Biochemist: We have two sequences to work from. The target is a coiled-coil protein from Legionella israelensis, possibly one domain of it: MNKKTEPLINLLDADTHDNIIRLQQKLKGLKTEISVKLESLTKEHEEYKYLQQLAEEVDIAIQQIENLMNRPITDDEADTIYNNVPMEEFSKKIANRVKEISRLKEKF
The starting binder is an antibody Fv, with heavy chain HC and light chain LC, each numbered sequentially as shown: VH: QVQLVQSGAEVKKPGASVKVSCKASGYRFTFHYIHWVRQAPGQGLEWMGTIHPRFRKANYAQKFQGRVSMTRDTSTSTVYMELSSLRYEDTAVYYCARLAIEQSSSSSSSFTDFLPYWGQGTLVTVSS VL: QSVLTQPASVSGSPGQSITISCTGTSSDVGLFDYISWYQQHPGKAPKLMIYEVTKRASGVSSRFSGSKSGNTASLTISGLQAEDEADYYCFSYLSVRNVVFGGGTKLTVL

Structure prediction before any mutation:
């Protein structure tokens, strides 16, 4: 334990923090909707395989967010983040991800 | 041991400004949000806003927009809350509190925000 | 607009159990485990009692427990004691920009 760290979620500005919360809500809601639909279908139904693949994509997105937000950050890394990537640009990337997920829900 | 030590009580006239300090110790100052919460006599807790010591701007409750300013000094691990154009109803105890964020251990996998550490409070009295 | 509704007051006798409710929306209470509870004695700062709906903060008596059902979170205090007389606030935190406490509940121990 030679360098002290904090998880990335602690270093997010307010806009980015709020976008992560909203994204988690949307992804978990979508996972629930897909699960309910899958239970109503037989495995021979033409949509069954598509919905299974979509559920997997949602699970991967949830895990990617968790892994990113829990990434341990040192003081040196925190200073690099601020100096090289403005938090407004980081927030825009998260917002764009939310828009992409919303379009997946339209396919459902 | 996390500690938040606030500046002493103040008496101000209507129209003046007050600046309350909150000195942090026992943790990595630039890694955690500090919130400001006030409580008028006999009333509930009212959120005023927050600052993250690494960011350039704070986030204010809409009620206080234009009258409140939150700043920090990383060299002294201190945050400041300044409230201007004071009114009689601004008489209150003002608290700073540090945010903690933990990932839920349940199947929800959600991040949970809560306020485990509070300053002792600063009484600001607005009177003629 | 997040509003957490608490009863203005509750009362109980020493040794009894009491429950304080905190009602919000599905996003404030029902879907996620964001509720925390704070105890405040007169003239003192709020003290965290329960976080993540059910988890006791360090040093908090097991007489304090938290739960939820639907969109209502509850703080239960068993074996009521005189020192439990205080104000109690629930809190739900979904946004760094818009944080709301419940209105508070005054607990009187008769």
């Amino acid at each position: 334990m030679n360098k002290k760290t904090e998880p990335l979620i602690n270093l997010l500005d307010a806009d980015t923090h709020d976008n992560i919360i909203r994204l988690q809500q949307k992804l978990k809601g979508l996972k629930t909707e897909i699960s309910v639909k899958l239970e109503s279908l037989t495995k021979e139904h033409e949509e069954y395989k598509y919905l299974q693949q979509l559920a997997e994509e949602v699970d991967i997105a949830i895990q990617q967010i968790e892994n990113l937000m829990n990434r341990p950050i040192t003081d040196d890394e925190a200073d690099t983040i601020y100096n090289n990537v403005p938090m407004e640009e980081f927030s825009k990337k998260i917002a764009n991800r939310v828009k992409e997920i919303s379009r997946l829900k339209e396919k459902f | 041991q996390v500690q938040l030590v606030q500046s002493g009580a103040e008496v101000k006239k209507p129209g003046a400004s007050v600046k309350v300090s909150c000195k942090a110790s026992g943790y990595r100052f630039t890694f955690h949000y500090i919130h400001w919460v006030r409580q008028a006599p006999g009333q509930g807790l009212e959120w005023m806003g927050t600052i993250h010591p690494r960011f350039r701007k704070a986030n204010y409750a809409q009620k206080f927009q234009g009258r409140v300013s939150m700043t920090r000094d990383t060299s002294t691990s201190t945050v400041y809350m300044e409230l201007s154009s004071l009114r009689y109803e601004d008489t209150a105890v003002y608290y700073c509190a540090r945010l903690a964020i933990e990932q839920s251990s349940s199947s929800s996998s959600s991040f949970t925000d809560f306020l485990p550490y509070w300053g002792q409070g600063t009484l600001v009295t607005v009177s003629s | 607009q997040s509003v957490l509704t608490q009863p203005a007051s509750v009362s109980g006798s020493p040794g009894q159990s009491i429950t304080i409710s905190c009602t919000g929306t599905s996003s404030d209470v029902g879907l996620f485990d964001y509720i925390s509870w704070y105890q405040q004695h007169p003239g003192k700062a709020p003290k965290l009692m329960i976080y993540e709906v059910t988890k006791r903060a360090s040093g908090v008596s097991s007489r304090f427990s938290g739960s939820k059902s639907g969109n209502t979170a509850s703080l239960t205090i068993s074996g009521l004691q005189a020192e439990d007389e205080a104000d109690y606030y629930c809190f739900s935190y979904l946004s760094v920009r818009n944080v709301v406490f419940g209105g508070g509940t005054k607990l009187t121990v008769l």
Where on the target are we looking?

Structural biologist: At a surface built mostly from helices. One stretch runs from Ile9 to Lys28 and another from Ile62 to Tyr82, with Lys4, Glu6 and a few other loop residues at the edge. It mixes greasy side chains, such as Ile9, Leu11 and Ile62, with acidic ones, such as Asp15, Asp18, Glu66 and Asp75. Every verdict on binding here comes from a computed estimate of the interface, and the structures are modelled too; nothing is measured. The starting binder has no placement on the target that the model settles on, so its contacts can't be read.

Biochemist: The first candidate carries one change, LC Arg97Gly, in the third light-chain loop. Does it compromise recognition of the target?

Structural biologist: Yes, recognition is predicted to be compromised, and the starting design stays the running best. Arginine brings a long, positively charged side chain; glycine brings none. Neither version has a dependable pose, so no lost contact can be named. The loss of positive charge beside an acidic surface is a possible reason.

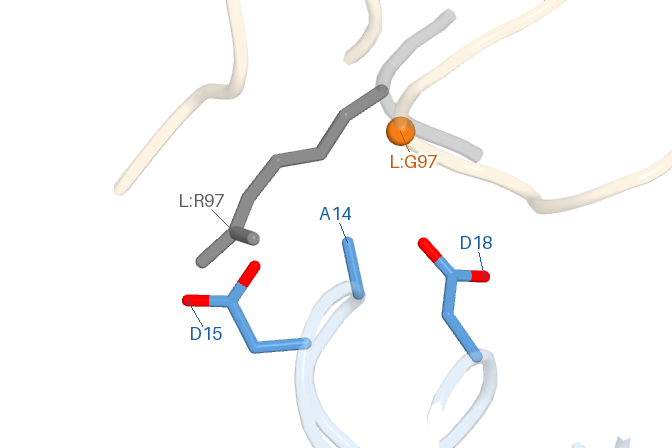
Close-up of LC Arg97Gly near target Ala14, Asp15 and Asp18, with the old side chain gray, the new one orange and the target's residues blue. Each close-up shows one of several predicted models, with close polar atoms joined by dashes; a bond that most other predictions lack is treated as absent in the text.

Biochemist: Next, two changes together on the starting design: HC Phe31Val in the first heavy-chain loop and LC Phe32Ile in the first light-chain loop. Do they impair binding of this binder to the target?

Structural biologist: Yes, binding is predicted to be impaired, so neither is kept. Both changes swap a flat aromatic ring for a smaller, branched aliphatic side chain. Losing aromatic surface may be the cost, but the poses are unsettled before and after, and the pair can't be split into individual effects.

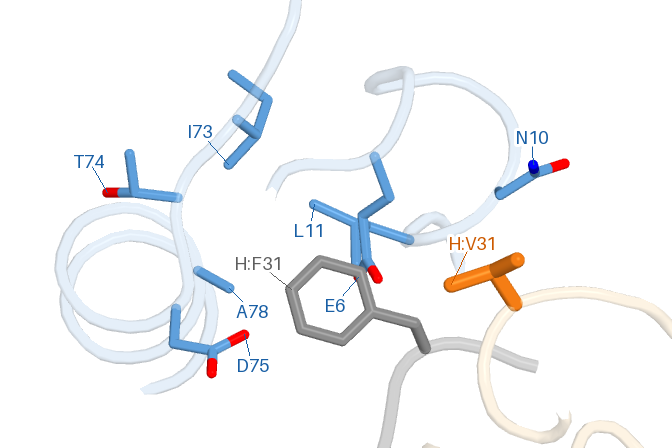
Close-up of HC Phe31Val with target Glu6, Asn10, Leu11, Ile73, Thr74, Asp75 and Ala78.

Biochemist: Now three changes on the starting design: HC Thr30Val in the first heavy-chain loop, HC Phe111Ile in the third, and LC Phe32Ile again. What's the likely effect?

Structural biologist: Likely a loss in binding, so the starting design remains the running best. Valine removes threonine's hydroxyl, and the two isoleucines each replace a ring. LC Phe32Ile has now appeared in two weaker combinations, but never alone, so it can't be blamed. With no reliable pose on either side, the contacts offer no explanation.

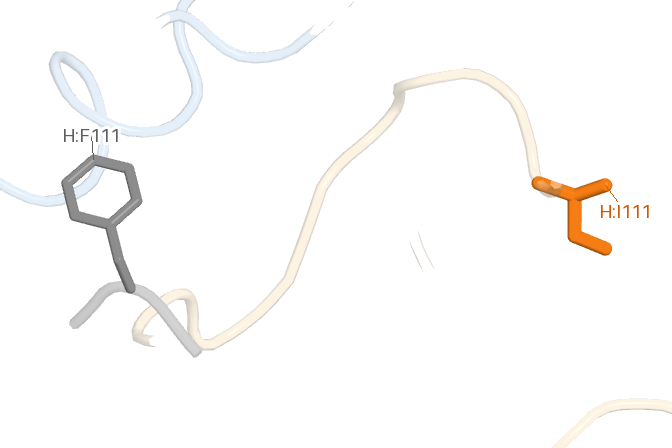
Close-up of HC Phe111Ile, with the old binder laid onto the new pose and no target residue close enough to be drawn.

Biochemist: The next candidate pairs HC Arg54Tyr, in the second heavy-chain loop, with LC Val96Ala, in the third light-chain loop. Do these reduce binding to the target?

Structural biologist: Yes, the prediction is that they reduce it, and both are dropped. Tyrosine gives up arginine's positive charge for a ring, while alanine trims valine to a stub. Either loss could matter, but the model settles on no pose for either version, and the two effects are not separated.

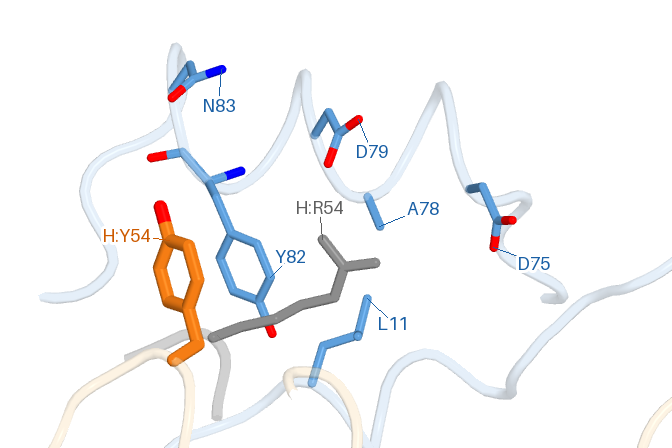
Close-up of HC Arg54Tyr with target Leu11, Asp75, Ala78, Asp79, Tyr82 and Asn83.

Biochemist: Suppose LC Arg97Trp were introduced into the starting binder, at the same position as the earlier glycine. What would happen to its binding?

Structural biologist: It would probably weaken, according to the prediction, so arginine stays. Tryptophan is large where glycine is tiny, yet both score below arginine. What the two replacements share is the missing positive charge, so charge is a more natural suspect than size. That remains an inference, because the pose is still unresolved.

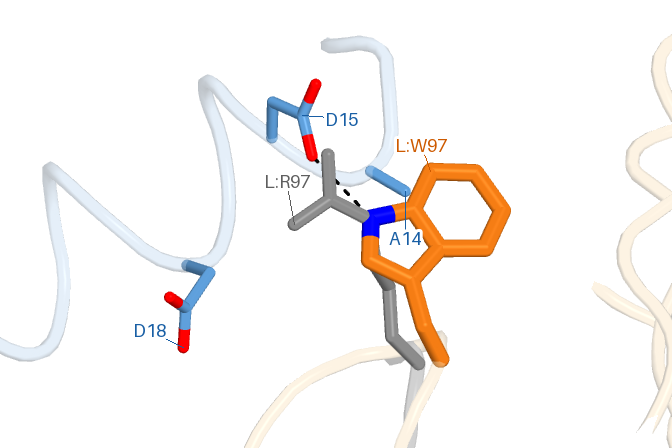
Close-up of LC Arg97Trp with target Ala14, Asp15 and Asp18.

Biochemist: Three changes again on the starting design: HC Arg28Asn and HC Phe31Leu in the first heavy-chain loop, and LC Tyr34Gly in the first light-chain loop. Is recognition of the target compromised?

Structural biologist: Yes, recognition is predicted to be compromised, and the starting design is still the running best. The set removes a positive charge, a phenylalanine ring and an entire tyrosine side chain. Any of these might contribute, but they came together, and there are no trustworthy contacts to compare.

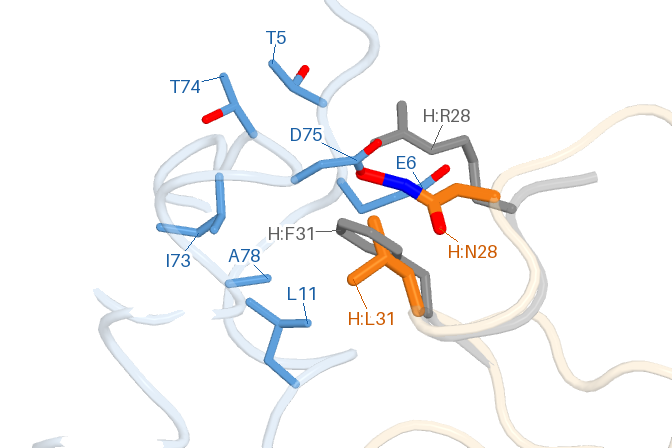
Close-up of HC Phe31Leu and HC Arg28Asn with target Thr5, Glu6, Leu11, Ile73, Thr74, Asp75 and Ala78.

Biochemist: A single change now, LC Leu31Arg, in the first light-chain loop. Does it impair binding?

Structural biologist: No, it is predicted to improve binding, and by a large margin. This candidate becomes the running best, and LC Arg31 is carried forward. Leucine is greasy and arginine is charged, but the new side chain makes no lasting contact with the target. The contacts therefore don't explain the gain. What does change is that the modelled complex is now settled enough for contacts elsewhere to be read.

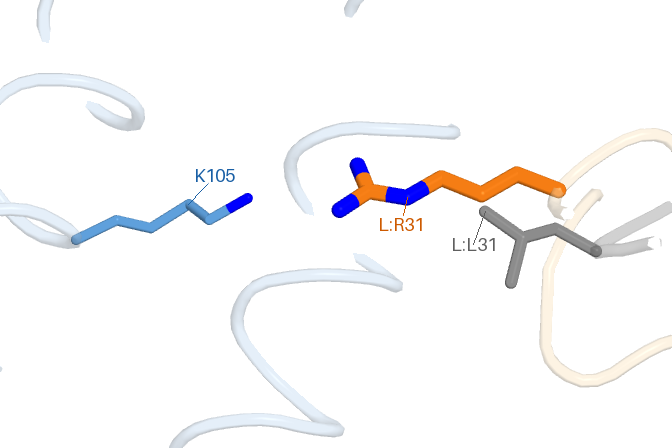
Close-up of LC Leu31Arg with target Lys105.

Biochemist: On that new background, take HC Phe31Arg in the first heavy-chain loop, with HC Ser106Ala and HC Asp113Asn in the third. What's the likely effect?

Structural biologist: Likely a large loss in binding, so all three are dropped. In the running best, HC Phe31 rests against target Glu6, Leu11 and Asp75, the backbone of HC Ser106 hydrogen-bonds to target Lys28, and HC Asp113 hydrogen-bonds to target His17. With the changes, the model no longer settles on a pose, so no replacement contacts can be read. Swapping a greasy ring for a charged chain beside Leu11 may hurt, but the trio doesn't isolate it.

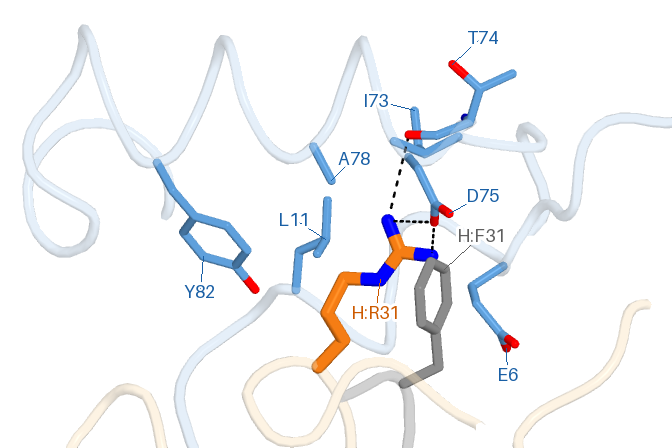
Close-up of HC Phe31Arg with target Glu6, Leu11, Ile73, Thr74, Asp75, Ala78 and Tyr82.

Biochemist: Does LC Val96Ile, in the third light-chain loop, reduce binding to the target?

Structural biologist: No, binding is predicted to hold, at about the same level, and the running best keeps valine. Valine sits against target Ala14 and His17, and isoleucine does the same while its backbone adds a hydrogen bond to Asp18. Elsewhere, the third heavy-chain loop trades some contacts: hydrogen bonds to Lys28 and one to Glu66 disappear, while HC Gln103 picks up Glu66. The similar size and greasiness of the two side chains probably explain the tolerance.

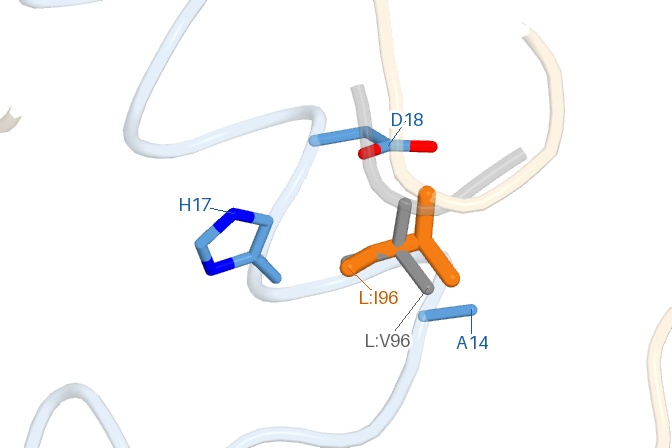
Close-up of LC Val96Ile with target Ala14, His17 and Asp18.

Biochemist: Suppose HC Arg28Leu, in the first heavy-chain loop, and HC Asp113Phe, in the third, were introduced together. What would happen to binding?

Structural biologist: It would likely improve, with a large predicted gain, so both are carried into the new running best. HC Arg28 gives up a salt bridge with target Asp75 and a hydrogen bond to the backbone of Lys4; HC Leu28 keeps only its packing against Lys4. HC Asp113 loses its hydrogen bond to target His17, but HC Phe113 lies against Ile9, His17 and Ile21. LC Tyr93 also gains a hydrogen bond to His17, and LC Arg97 now touches Asp15. The greasy surface gained by phenylalanine may outweigh the polar losses, though the two changes were not tested apart.

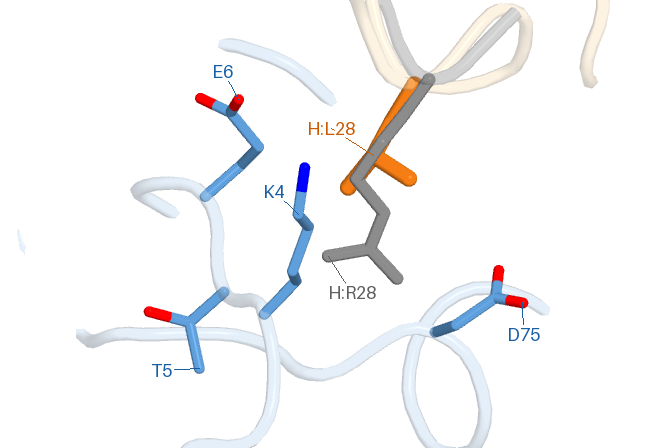
Close-up of HC Arg28Leu with target Lys4, Thr5, Glu6 and Asp75.

Biochemist: Does HC Phe111Leu, alone in the third heavy-chain loop, compromise recognition?

Structural biologist: Yes, recognition is predicted to be compromised, and phenylalanine stays in the running best. HC Phe111 packs against target Ile9, Met69 and Asn70. Leucine still reaches Ile9 and Met69 but loses Asn70. The smaller, non-aromatic side chain probably covers less of the surface, and here the change stands alone, so the loss belongs to it.

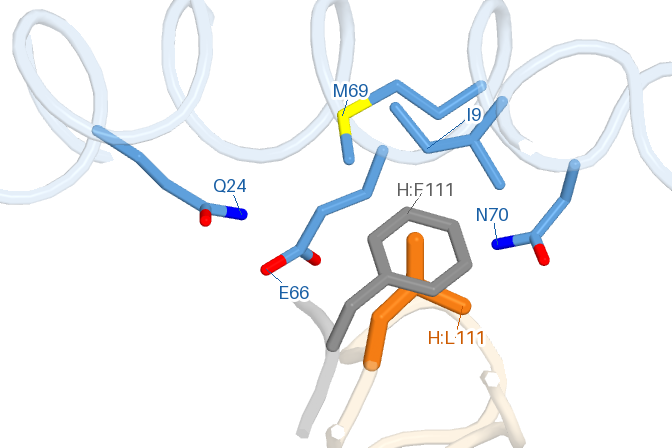
Close-up of HC Phe111Leu with target Ile9, Gln24, Glu66, Met69 and Asn70.

Biochemist: Three changes next: HC Asn59Leu, by the second heavy-chain loop, with HC Gln103His and HC Ser110Leu in the third. Do they impair binding?

Structural biologist: No, they are predicted to improve it, plainly, and all three join the running best. Residue 59 only grazes target Ala14, as asparagine or as leucine. HC His103 keeps the hydrogen bond to target Glu66 and adds packing against it. HC Ser110 had a hydrogen bond to Gln24 and packed on Glu66; HC Leu110 gives up the hydrogen bond but covers Gln24, Ile62, Ile65 and Glu66. Leucine meeting two isoleucines is an attractive explanation, though the shared result can't be assigned to it alone.

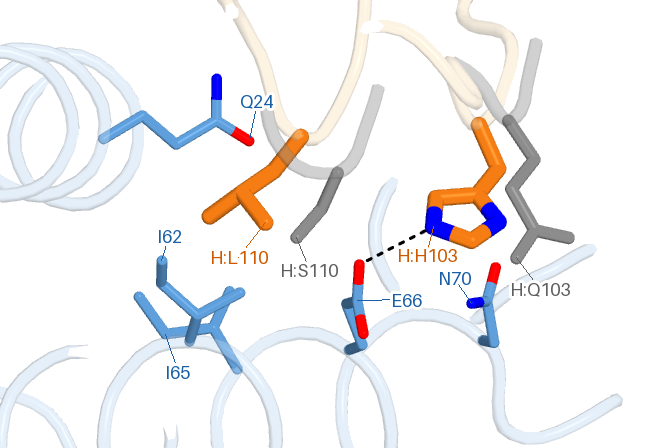
Close-up of HC Ser110Leu and HC Gln103His with target Gln24, Ile62, Ile65, Glu66 and Asn70.

Biochemist: Now HC Leu28Ile in the first heavy-chain loop and HC Phe55Leu in the second. What's the likely effect?

Structural biologist: Likely a large loss in binding, so the running best is unchanged. HC Leu28 lies against target Lys4 and Glu6, and isoleucine actually touches more, adding Thr5 and Asp75. HC Phe55 covers Leu11, Leu12, Asp13 and Tyr82, whereas leucine keeps only Asp13 and Tyr82. The smaller side chain's lost greasy contacts may matter more, but the pair leaves that unproven.

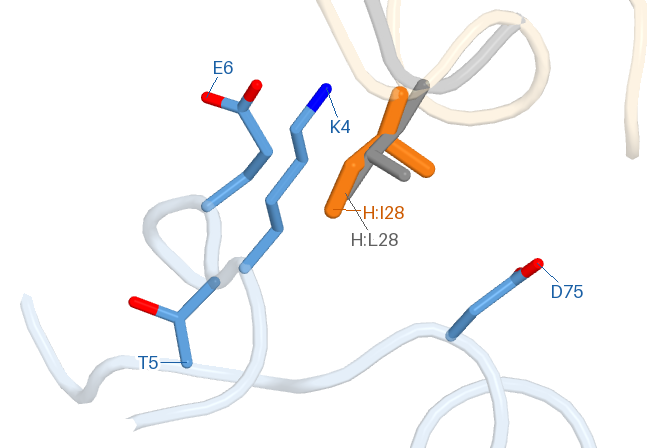
Close-up of HC Leu28Ile with target Lys4, Thr5, Glu6 and Asp75.

Biochemist: Does LC Leu94Ile, in the third light-chain loop, reduce binding?

Structural biologist: No, binding is predicted to hold at about the same level, and the running best keeps leucine. Either side chain makes only a marginal contact with target Ile21. The two are also the same size and equally greasy, so a small effect is unsurprising.

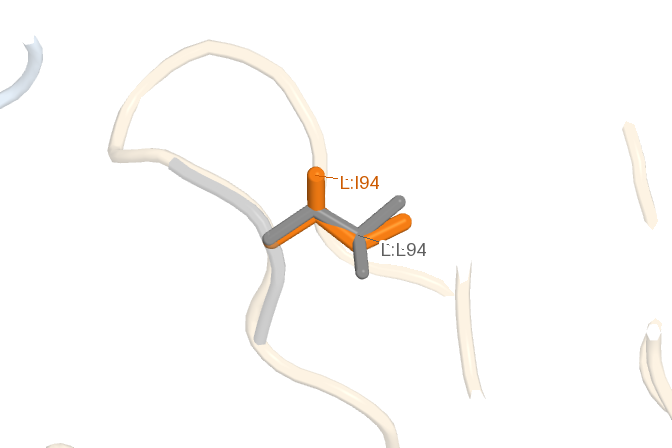
Close-up of LC Leu94Ile, with no target residue close enough to be drawn.

Biochemist: Suppose HC Leu59Asn, which restores the original residue, came with LC Tyr93Arg and LC Ser95Ala in the third light-chain loop. What would happen to binding?

Structural biologist: It would probably weaken, by a large predicted margin, and none is kept. HC Asn59 loses even the faint touch on target Ala14. LC Tyr93 had a hydrogen bond to His17 and packed on Ile21; arginine exchanges both for a salt bridge with Asp18. LC Ser95 packs on Asp18, and alanine hardly reaches it. One new charge pair may not repay the lost tyrosine contacts, but the three changes remain entangled.

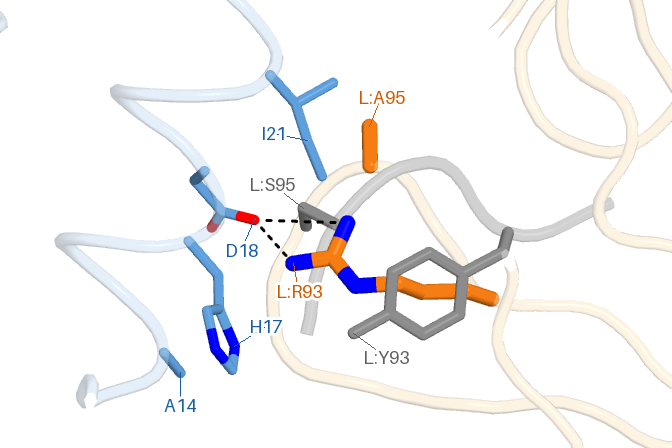
Close-up of LC Tyr93Arg and LC Ser95Ala with target Ala14, His17, Asp18 and Ile21.

Biochemist: Do HC Ile101Leu and HC Phe111Tyr, both in the third heavy-chain loop, compromise recognition?

Structural biologist: Yes, recognition is predicted to be strongly compromised, so both original residues stay. HC Ile101 touches target Ile9 and Asn10, and leucine keeps only Ile9. HC Tyr111 retains all of phenylalanine's contacts, with Ile9, Gln24, Met69 and Asn70, and even adds a hydrogen bond to Asn70. So small a contact change doesn't account for so large a loss, and the pair doesn't show which change is responsible.

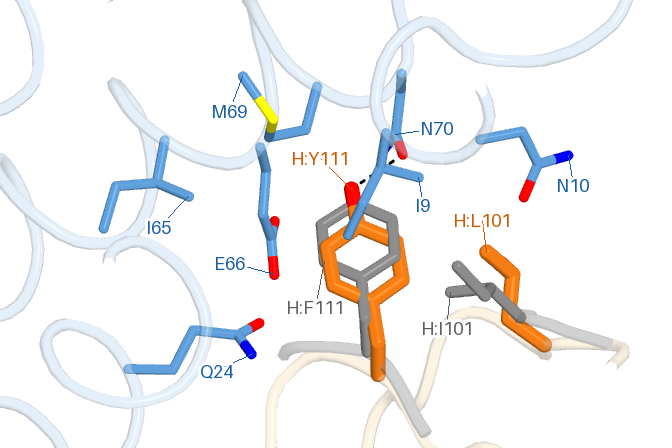
Close-up of HC Phe111Tyr and HC Ile101Leu with target Ile9, Asn10, Gln24, Ile65, Glu66, Met69 and Asn70.

Biochemist: And HC Tyr33Asn, alone in the first heavy-chain loop: does it impair binding?

Structural biologist: Yes, binding is predicted to be badly impaired, and tyrosine stays. The side chain of HC Tyr33 hydrogen-bonds to the backbone of target Leu12 and Ala14, while asparagine makes no lasting contact. Asparagine is polar too, but probably too short to replace tyrosine's reach. Contacts made by HC Leu110, HC Phe111 and LC Tyr34 also drop away.

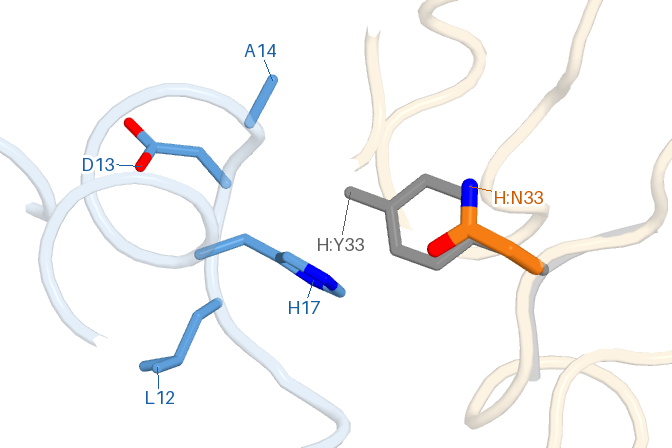
Close-up of HC Tyr33Asn with target Leu12, Asp13, Ala14 and His17.

Biochemist: Which design stands at the end, and what does it carry?

Structural biologist: The overall best is the candidate that brought in HC Asn59Leu, HC Gln103His and HC Ser110Leu, on top of LC Leu31Arg, HC Arg28Leu and HC Asp113Phe. It is predicted to be far better than the start, with a confidently modelled interface: VH: QVQLVQSGAEVKKPGASVKVSCKASGYLFTFHYIHWVRQAPGQGLEWMGTIHPRFRKALYAQKFQGRVSMTRDTSTSTVYMELSSLRYEDTAVYYCARLAIEHSSSSSSLFTFFLPYWGQGTLVTVSS VL: QSVLTQPASVSGSPGQSITISCTGTSSDVGRFDYISWYQQHPGKAPKLMIYEVTKRASGVSSRFSGSKSGNTASLTISGLQAEDEADYYCFSYLSVRNVVFGGGTKLTVL

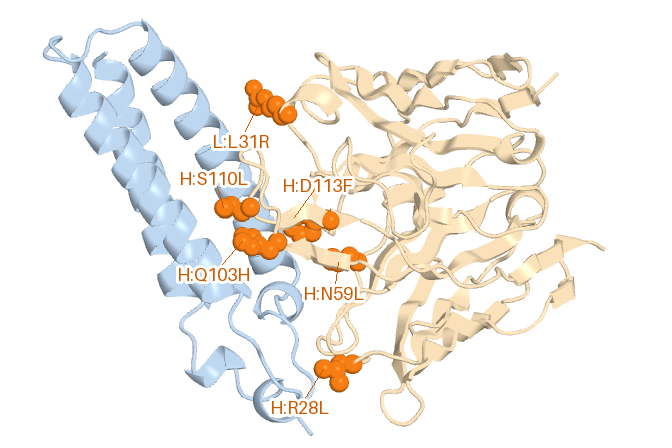
The whole final complex, with the target pale blue, the binder pale orange and the side chains that differ from the start shown as orange spheres.

Biochemist: So what does this target want from a binder?

Structural biologist: The predictions favor greasy side chains over the helices' greasy patches. HC Phe111 is the best supported: leucine alone is worse, and isoleucine and tyrosine both appear in weaker combinations. HC Phe113 and HC Leu110 came in with gains, covering target Ile21 and the Ile62 to Glu66 stretch, though always with partners. HC Phe31 and HC Phe55 look worth keeping as aromatics, but their replacements were never tested alone.

Biochemist: And the polar positions?

Structural biologist: HC Tyr33 needs its long, polar ring to reach the backbone of target Leu12 and Ala14. LC Arg97 favors a positive charge, since glycine and tryptophan both fail to match it; in the final model it forms salt bridges with Asp15 and Asp18. HC Arg54 does likewise with Asp75 and Asp79, but tyrosine there was tested only in a pair. A charge is not always the answer near an acid: HC Arg28 gave way to leucine within an improving pair, and arginine at LC 93 came with a large loss.

Biochemist: What should a designer avoid, and where is there freedom?

Structural biologist: The predictions advise against shrinking HC Phe111 or shortening HC Tyr33, and against neutralizing LC Arg97. They tolerate isoleucine at LC 94 and LC 96. LC Arg31 is worth keeping for its large predicted gain, even though its contacts don't say why.